Client: The target is the bacterial UPF0235 protein AVO34_02245: MADARDGLVTERRLILRHENTMLIKVKVFPQAGQEQIIKKGENSFEVWVKERPIQGQANRAVAKVLAEYFKIPVGNIKLVKGFKQRNKVFEAMVKGQSLK

The starting antibody Fv, numbered sequentially along each chain, is: VH: QVQLVQSGAEVKKPGASVKVSCKASGYDFLVFIISWVRQAPGQGIEWMGWIDPEFGLTNYAQKVQGRVTMTTDRSTSTAYMDLRSLRSDDTAVYYCARYRKILINGHSFLVGMDVWGQGTTVTVSS VL: DVVMTQSPLSLPVTLGQPASISCRSSQSLLYGDGNNYLNWFQQRPGQSPRRLIYKNSIDSSGVPDRFSGSGSGTDFTLKISRVEAEDVGFYYCMQSLQEPLTFGGGTKVEIK

Structure prediction before any mutation:
């Protein structure tokens, strides 16, 4: 789902930053008994992970769960906001793929 | 209140197409997947497939694959099921119902059908 | 595809008495999370289906407590502890473990 509204300001930078990119809001529940993800609204999810919220362990686990949900490589998921908070924003780069 | 309201009854000839609408209200249309099922007269319930309204992803039952197209319009919170090349055995009441998609330990579940449309009777006869 | 087989096809019942409907699946519906992905629906005459039981043991909101689900794996039962007149209609099991989602053939509950 390419975003043609990215304009034509600088082709290389717009392509790298905006094309097939979405921001995903996540509320994180660490130290859960099982991994779980459920959609709560437009680009909004709740994610349970088993990991503790220390040294980025929970953050990496959430990125992995999101990658599984969207069926994209984990390297295409980046935490961009909320590094130390339960409410986080991730950037997902979905290029040239139809989700499931 | 949460509702799914379907379009009215249709009478069609073999070889025609039918497009059934399902308008959602009272909840966030993008959170739930819309599934379609049908029930032929005096028969059980047959699942036809689903559509994810945010991403447009679909999965169709093998029996109707190639003849069905499911779409949504998020601006009107409406799902559509278009069934082509109609045959007399497509005569049924068609229902929409909503699901949630949940991933648990990497396995995807479609859990729900808690809210159903009122049904749309489609009659295919010559 | 997971085949769902219900019995009986027709169940005449007496008001105030218990009733049971059986559902068998062609493969286990028990997932590694400990849940059975088996659901029950009621369809009253002239109405669309209504969910009664979610994951075999979790009652849906607004469903009377006289309805319960039991069983595990491939064998499941919907129980009505005291049948009321409003319970007349068709009942369907459905597996939600894997696609395609599949329903049992239905059981007609009617008053003797």
């Amino acid at each position: 789902m390419a975003d043609a509204r990215d304009g034509l300001v600088t082709e290389r930078r717009l392509i790298l930053r905006h094309e097939n990119t979405m921001l995903i809001k996540v509320k994180v529940f660490p130290q859960a008994g099982q991994e779980q993800i459920i959609k709560k609204g437009e680009n909004s999810f709740e994610v349970w992970v088993k990991e503790r919220p220390i040294q980025g362990q929970a953050n990496r686990a959430v990125a992995k769960v999101l990658a599984e949900y969207f069926k994209i490589p984990v390297g295409n998921i980046k935490l961009v906001k909320g590094f130390k908070q339960r409410n986080k924003v991730f950037e997902a780069m979905v290029k040239g793929q139809s989700l499931k | 209140q949460v509702q799914l309201v379907q379009s009215g009854a249709e009478v069609k000839k073999p070889g025609a197409s039918v497009k059934v609408s399902c308008k959602a209200s009272g909840y966030d249309f993008l959170v739930f997947i819309i599934s379609w099922v049908r029930q032929a007269p005096g028969q059980g319930i047959e699942w036809m497939g689903w559509i994810d309204p945010e991403f447009g992803l679909t999965n169709y039952a093998q029996k109707v694959q190639g003849r069905v197209t499911m779409t949504t319009d998020r601006s009107t919170s409406t799902a559509y099921m278009d069934l082509r090349s109609l045959r007399s055995d497509d005569t049924a009441v068609y229902y929409c119902a909503r699901y949630r998609k949940i991933l648990i330990n990497g396995h995807s579940f479609l859990v729900g059908m808690d809210v159903w449309g009122q049904g749309t009777t489609v009659t295919v006869s010559s | 595809d997971v085949v769902m087989t219900q019995s009986p096809l027709s169940l005449p019942v007496t008001l105030g008495q218990p009733a049971s409907i059986s559902c068998r699946s062609s493969q286990s519906l028990l997932y590694g999370d400990g849940n059975n992905y088996l659901n029950w629906f009621q369809q009253r005459p002239g109405q669309s289906p209504r969910r009664l039981i979610y994951k075999n043991s979790i009652d849906s909101s607004g469903v009377p407590d006289r309805f319960s689900g039991s069983g595990s794996g491939t064998d499941f039962t919907l129980k009505i502890s005291r049948v009321e007149a409003e319970d007349v209609g068709f009942y369907y099991c459905m597996q939600s473990l894997q696609e395609p989602l599949t329903f049992g053939g239905g059981t007609k509950v009617e008053i003797k």

Consultant: Every structure and outcome here comes from computed models of the interface, not from measurement.

Client: Does heavy-chain F55A + light-chain E99W help or hurt? F55, in CDR-H2, rests against target M22, K39 and F70; E99 has no steady contact.

Consultant: It hurts predicted binding badly, and no reliable pose emerges. Losing the ring probably leaves a hydrophobic patch uncovered, though the light-chain change may contribute.

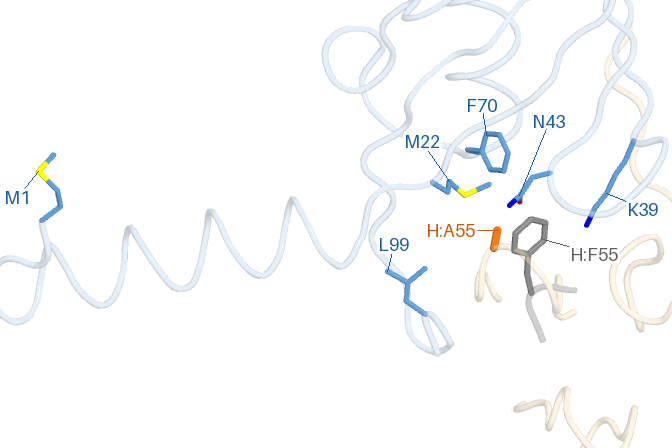
Heavy-chain F55A near target M22, K39 and F70, with the old side chain gray, the new orange and target residues blue. The close-ups each come from a single predicted structure, whose polar contacts are dashed; a bond that most other predictions lack is treated as absent in the text.

Client: Is heavy-chain R100Q + L103I predicted to give the target a stronger partner? In CDR-H3, R100 touches target I38 and hydrogen-bonds to K39's backbone. L103 pairs backbones with target I37 and contacts E68 and Y69.

Consultant: No, a far weaker one is predicted, without a dependable pose. Glutamine may not reach that backbone, or isoleucine's earlier branch may fit poorly.

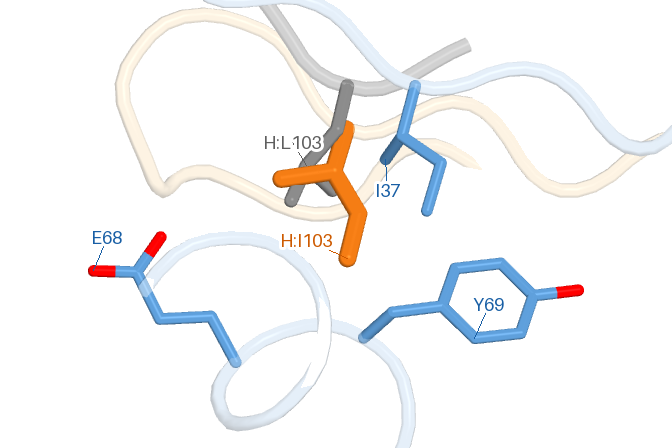
Heavy-chain L103I beside target I37, E68 and Y69.

Client: Is heavy-chain L57F + G106S predicted to bind weaker or stronger? L57 touches target L99, and G106 grazes target E68.

Consultant: Stronger, the model suggests, so this becomes the current lead. S106 hydrogen-bonds to target E68, while F57 only brushes target F70. The new hydroxyl plausibly helps, although heavy-chain D52 loses its salt bridge to target K39.

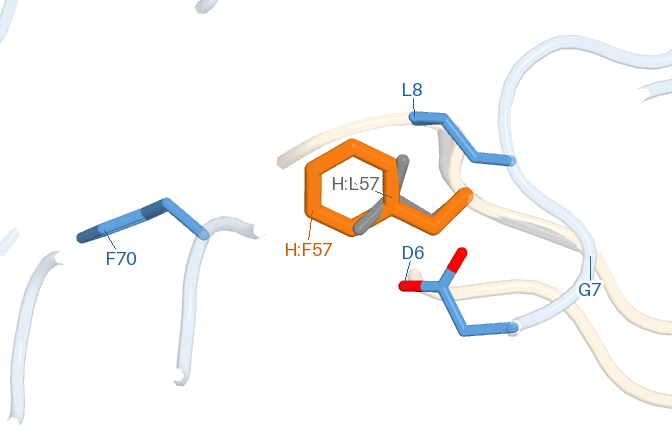
Heavy-chain L57F with target L8 and F70, the old binder superimposed on the new pose.

Client: Does heavy-chain I104L + light-chain D33R help or hurt? I104 lies against target Q34 and Q36; D33 has no lasting contact.

Consultant: It hurts greatly in the prediction. L104 keeps both neighbors and R33 finds none, but the pose shifts and heavy-chain R100 leaves target I38. Either the altered shape or the charge reversal could be responsible.

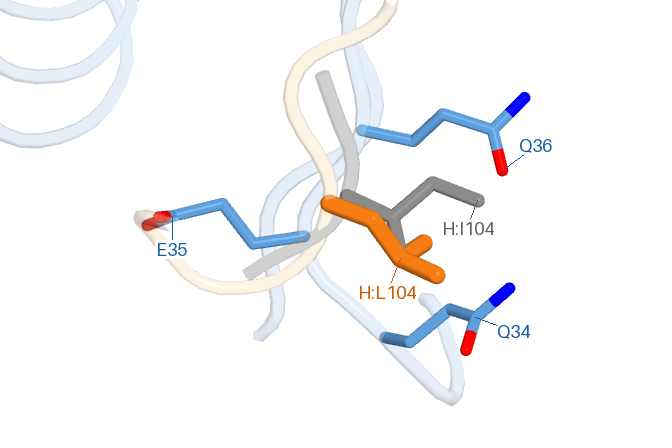
Heavy-chain I104L beside target Q34, E35 and Q36.

Client: Is heavy-chain D28N + N59L expected to make a stronger partner? D28 skims target G41 and E42; N59 holds nothing steadily.

Consultant: No, a roughly equivalent one is predicted, so the current lead stays. N28 hydrogen-bonds to target E42, and L59 meets target K71. However, the pose moves and heavy-chain R74 loses its salt bridge to E42, so gains and losses may cancel.

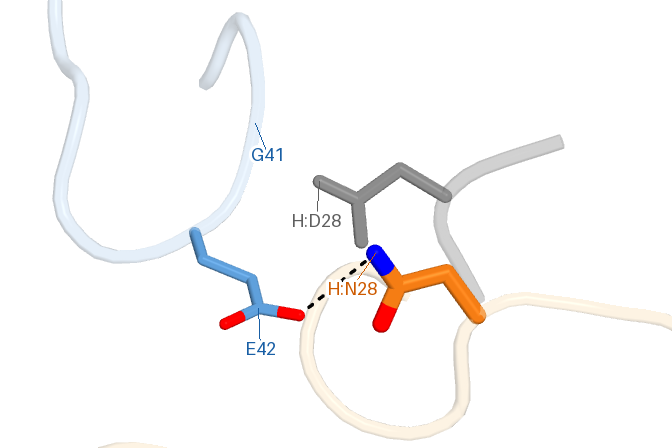
Heavy-chain D28N beside target G41 and E42.

Client: Would heavy-chain F55G + I102Y be expected to bind weaker or stronger? F55 now sits against target M22, F45 and F70, and I102 against target Q36 and I38.

Consultant: Much weaker, most likely, with no trustworthy pose predicted. Stripping the ring again probably sacrifices hydrophobic packing, and tyrosine may be too bulky at 102.

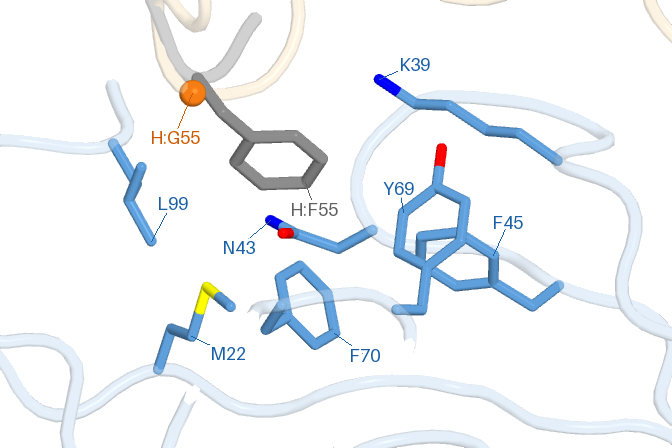
Heavy-chain F55G near target M22, F45 and F70, the variant overlaid on the earlier pose.

Client: Does heavy-chain F55Y + Y99Q + light-chain G32T help or hurt? Only F55 has steady contacts, with that same patch.

Consultant: It helps predicted binding, and all three changes enter the current lead. Y55 keeps the packing and adds a hydrogen bond to target N43. That is the likeliest reason, since Q99 and T32 make no steady target contact, but indirect effects remain possible.

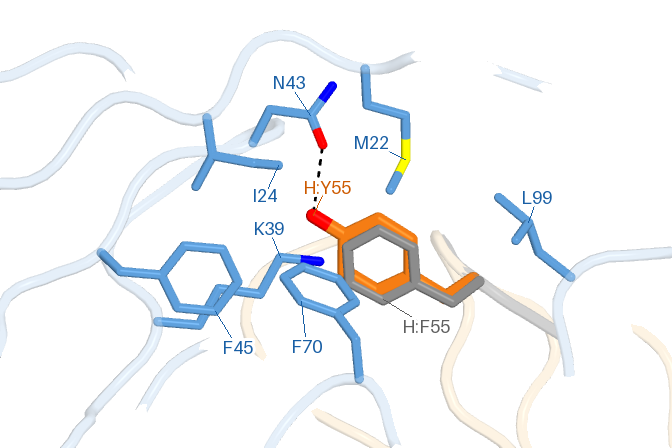
Heavy-chain F55Y among target M22, N43, F45 and F70.

Client: Is heavy-chain V31W + S106R modelled as a stronger partner? V31, in CDR-H1, touches target K40, and S106 bonds to target E68.

Consultant: No, a much weaker one in the model. W31 contacts target K39 and K40, and R106 forms a salt bridge with target E35. Yet the bond to E68 goes, as does heavy-chain E54's packing on K39. Larger side chains may disturb the fit despite adding contacts.

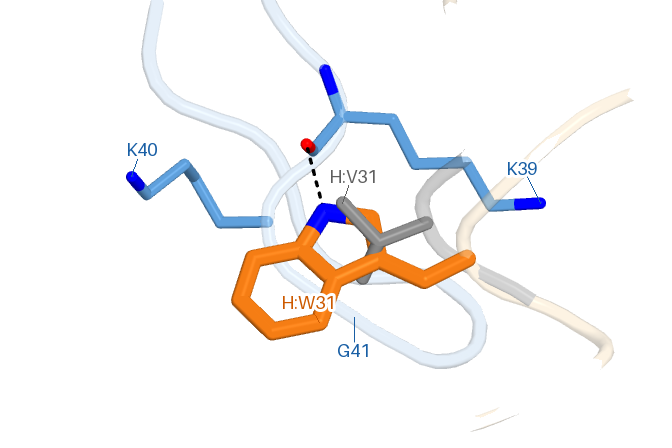
Heavy-chain V31W beside target K39, K40 and G41.

Client: Is heavy-chain G56Y + I102T + L103Y predicted to bind weaker or stronger? G56 has no regular partner, while I102 and L103 grip the target's Q36–I38 strand.

Consultant: Far weaker, by prediction. The pose shifts, and none of the new residues makes steady contact. That strand probably prefers aliphatic side chains to a small polar group or a large ring.

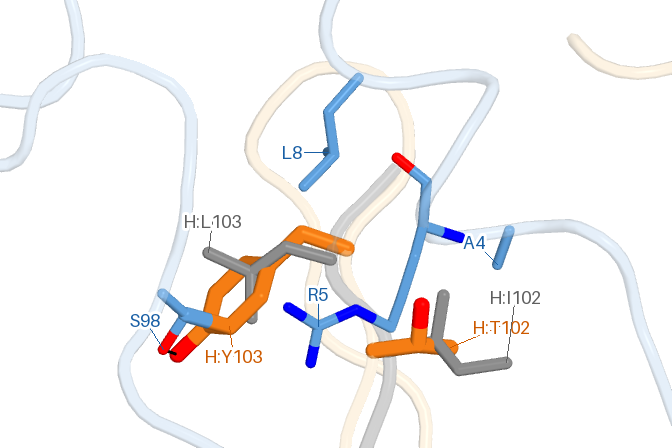
Heavy-chain I102T + L103Y with target A4, R5, L8 and S98, the old binder superimposed on the new pose.

Client: Does heavy-chain L30M + I104V + N105G help or hurt? L30 bonds through its backbone to target K39 and touches E42. I104 covers target Q34 and Q36, and N105 hydrogen-bonds to target E35's backbone.

Consultant: It hurts severely, as modelled. The binder's backbone bonds survive, but side-chain contacts with target E42, Q36 and E35 vanish, along with heavy-chain S106's bond to target E68. Backbone pairing alone seems insufficient.

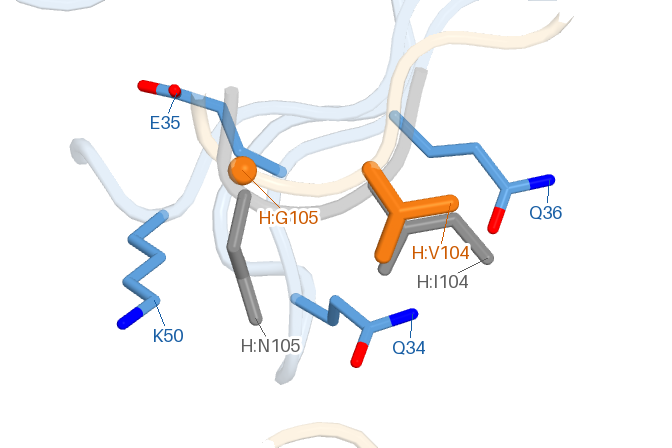
Heavy-chain I104V + N105G near target Q34, E35 and Q36.

Client: Is heavy-chain L30G + I104M, changing two of those same contact points, predicted to offer a stronger partner?

Consultant: No, a weaker one is expected. M104 retains target Q34 and Q36, but G30 keeps only its backbone bond, and heavy-chain R74's salt bridge disappears. Loosening the hold on target E42 may explain the drop.

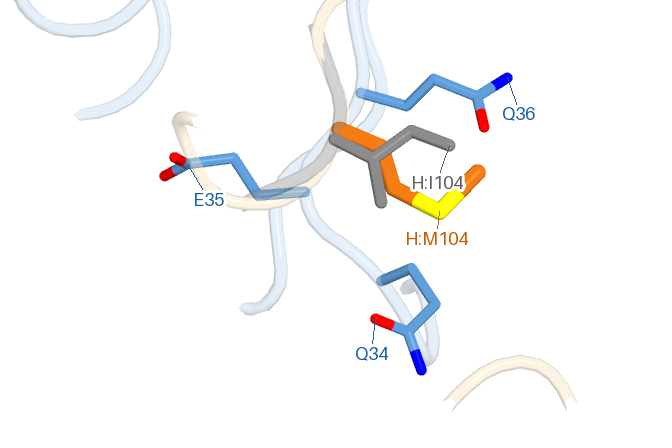
Heavy-chain I104M beside target Q34, E35 and Q36.

Client: Would heavy-chain D28Y + Y55F be expected to bind weaker or stronger? D28 grazes target G41; Y55 covers the hydrophobic patch and bonds to target N43.

Consultant: Far weaker, the prediction says. Y28 leans on target G41, and F55 keeps the patch but cannot bond to N43. That supports a role for the hydroxyl, though Y28 could share the blame.

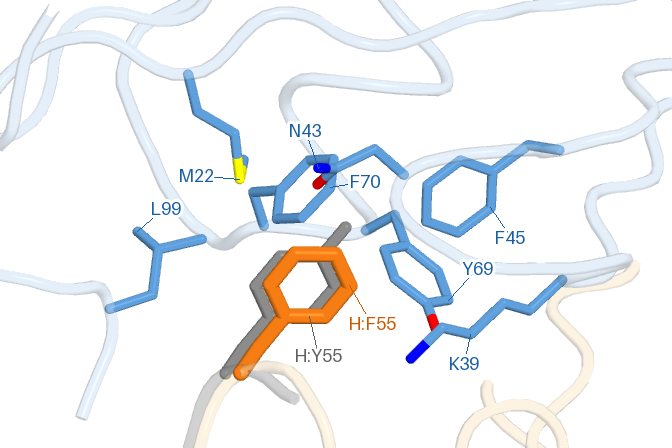
Heavy-chain Y55F among target M22, N43, F45 and F70.

Client: Does heavy-chain I102L + S106W help or hurt? I102 contacts target Q36 and I38, and S106 bonds to target E68.

Consultant: It hurts the computed binding sharply. The pose moves, L102 loses its contacts, and W106 merely brushes target N87. Tryptophan may not fit where serine does, or position 102 may need isoleucine's shape.

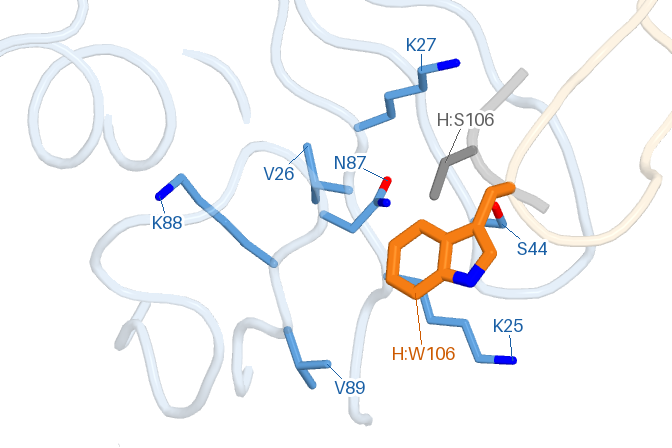
Heavy-chain S106W near target K25, K27 and N87, the old binder superimposed on the new pose.

Client: Is heavy-chain D28G + D52E + I104V expected to be a stronger partner? D28 skims target G41, D52 skims target K39 and Y69, and I104 meets target Q34 and Q36.

Consultant: No, a far weaker one is predicted, with no settled pose. Valine may again be too short at 104, but the three changes cannot be separated.

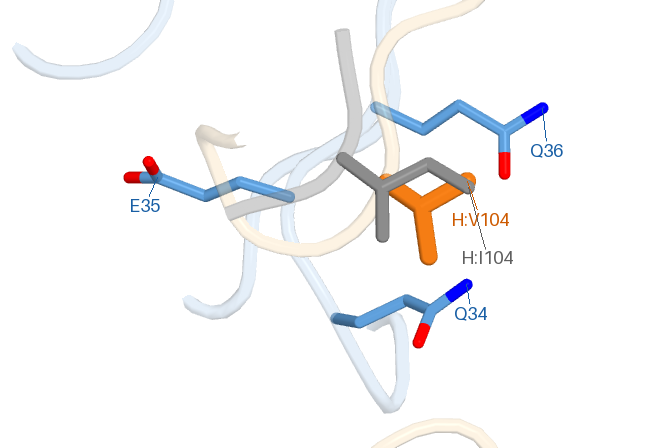
Heavy-chain I104V near target Q34 and Q36, the variant overlaid on the earlier pose.

Client: Is heavy-chain G56Y + I104G predicted to bind weaker or stronger? G56 lacks a steady contact, while I104 spans those target glutamines.

Consultant: Much weaker in the model, which finds no reliable pose. Glycine at 104 removes the packing side chain and may loosen the loop; tyrosine could also strain CDR-H2.

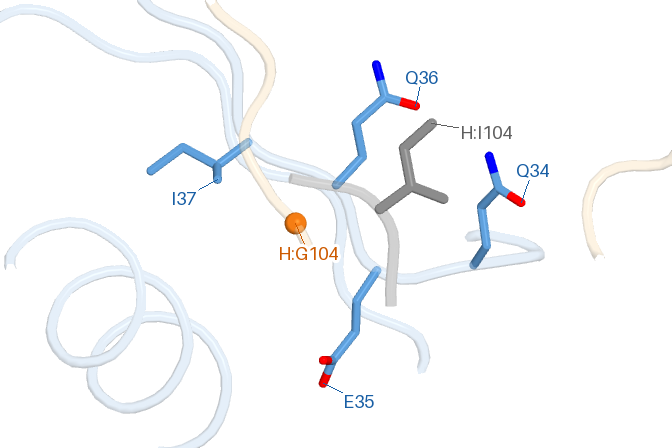
Heavy-chain I104G near target Q34 and Q36, the variant overlaid on the earlier pose.

Client: Does heavy-chain K101L + S108Q help or hurt? K101 rests on target Y69, and S108 has no steady contact.

Consultant: It helps predicted binding and becomes the current lead. L101 still rests on Y69, while Q108 just grazes target K71. Leucine may suit the aromatic surface better than charged lysine, though the contacts alone don't explain the gain.

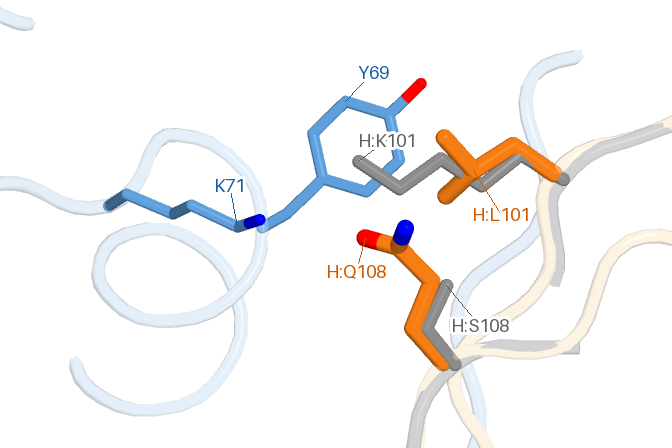
Heavy-chain K101L + S108Q near target Y69 and K71.

Client: Which design is best overall?

Consultant: That one, combining heavy-chain F55Y + L57F + Y99Q + K101L + G106S + S108Q with light-chain G32T. It is confidently modelled and predicted to bind far better than the start: VH: QVQLVQSGAEVKKPGASVKVSCKASGYDFLVFIISWVRQAPGQGIEWMGWIDPEYGFTNYAQKVQGRVTMTTDRSTSTAYMDLRSLRSDDTAVYYCARQRLILINSHQFLVGMDVWGQGTTVTVSS VL: DVVMTQSPLSLPVTLGQPASISCRSSQSLLYTDGNNYLNWFQQRPGQSPRRLIYKNSIDSSGVPDRFSGSGSGTDFTLKISRVEAEDVGFYYCMQSLQEPLTFGGGTKVEIK

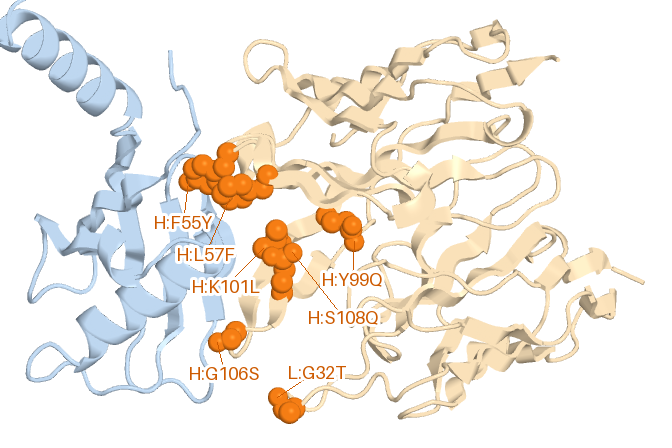
The final complex, target pale blue and binder pale orange, with side chains that differ from the start as orange spheres.

Client: What does this target want from a binder?

Consultant: The predictions favor a heavy-chain grip, with CDR-H3 running along target Q34–K39. That means R100 reaching target K39's backbone, isoleucines at 102 and 104, leucine at 103, and N105 bonding to target E35. Leucine at 101 suits target Y69, and a small hydroxyl at 106 suits target E68.

In CDR-H2, they favor tyrosine at 55, covering target M22, F45 and F70 while bonding to N43, with F57 alongside. Heavy-chain E54 pairs with target K39, while heavy-chain L30 and framework R74 hold target E42.

They disfavor removing the ring at 55, shrinking 30 or 104, adding bulk at 106, and even conservative swaps at 102–104. Since changes always come in groups, each single-position preference remains an inference.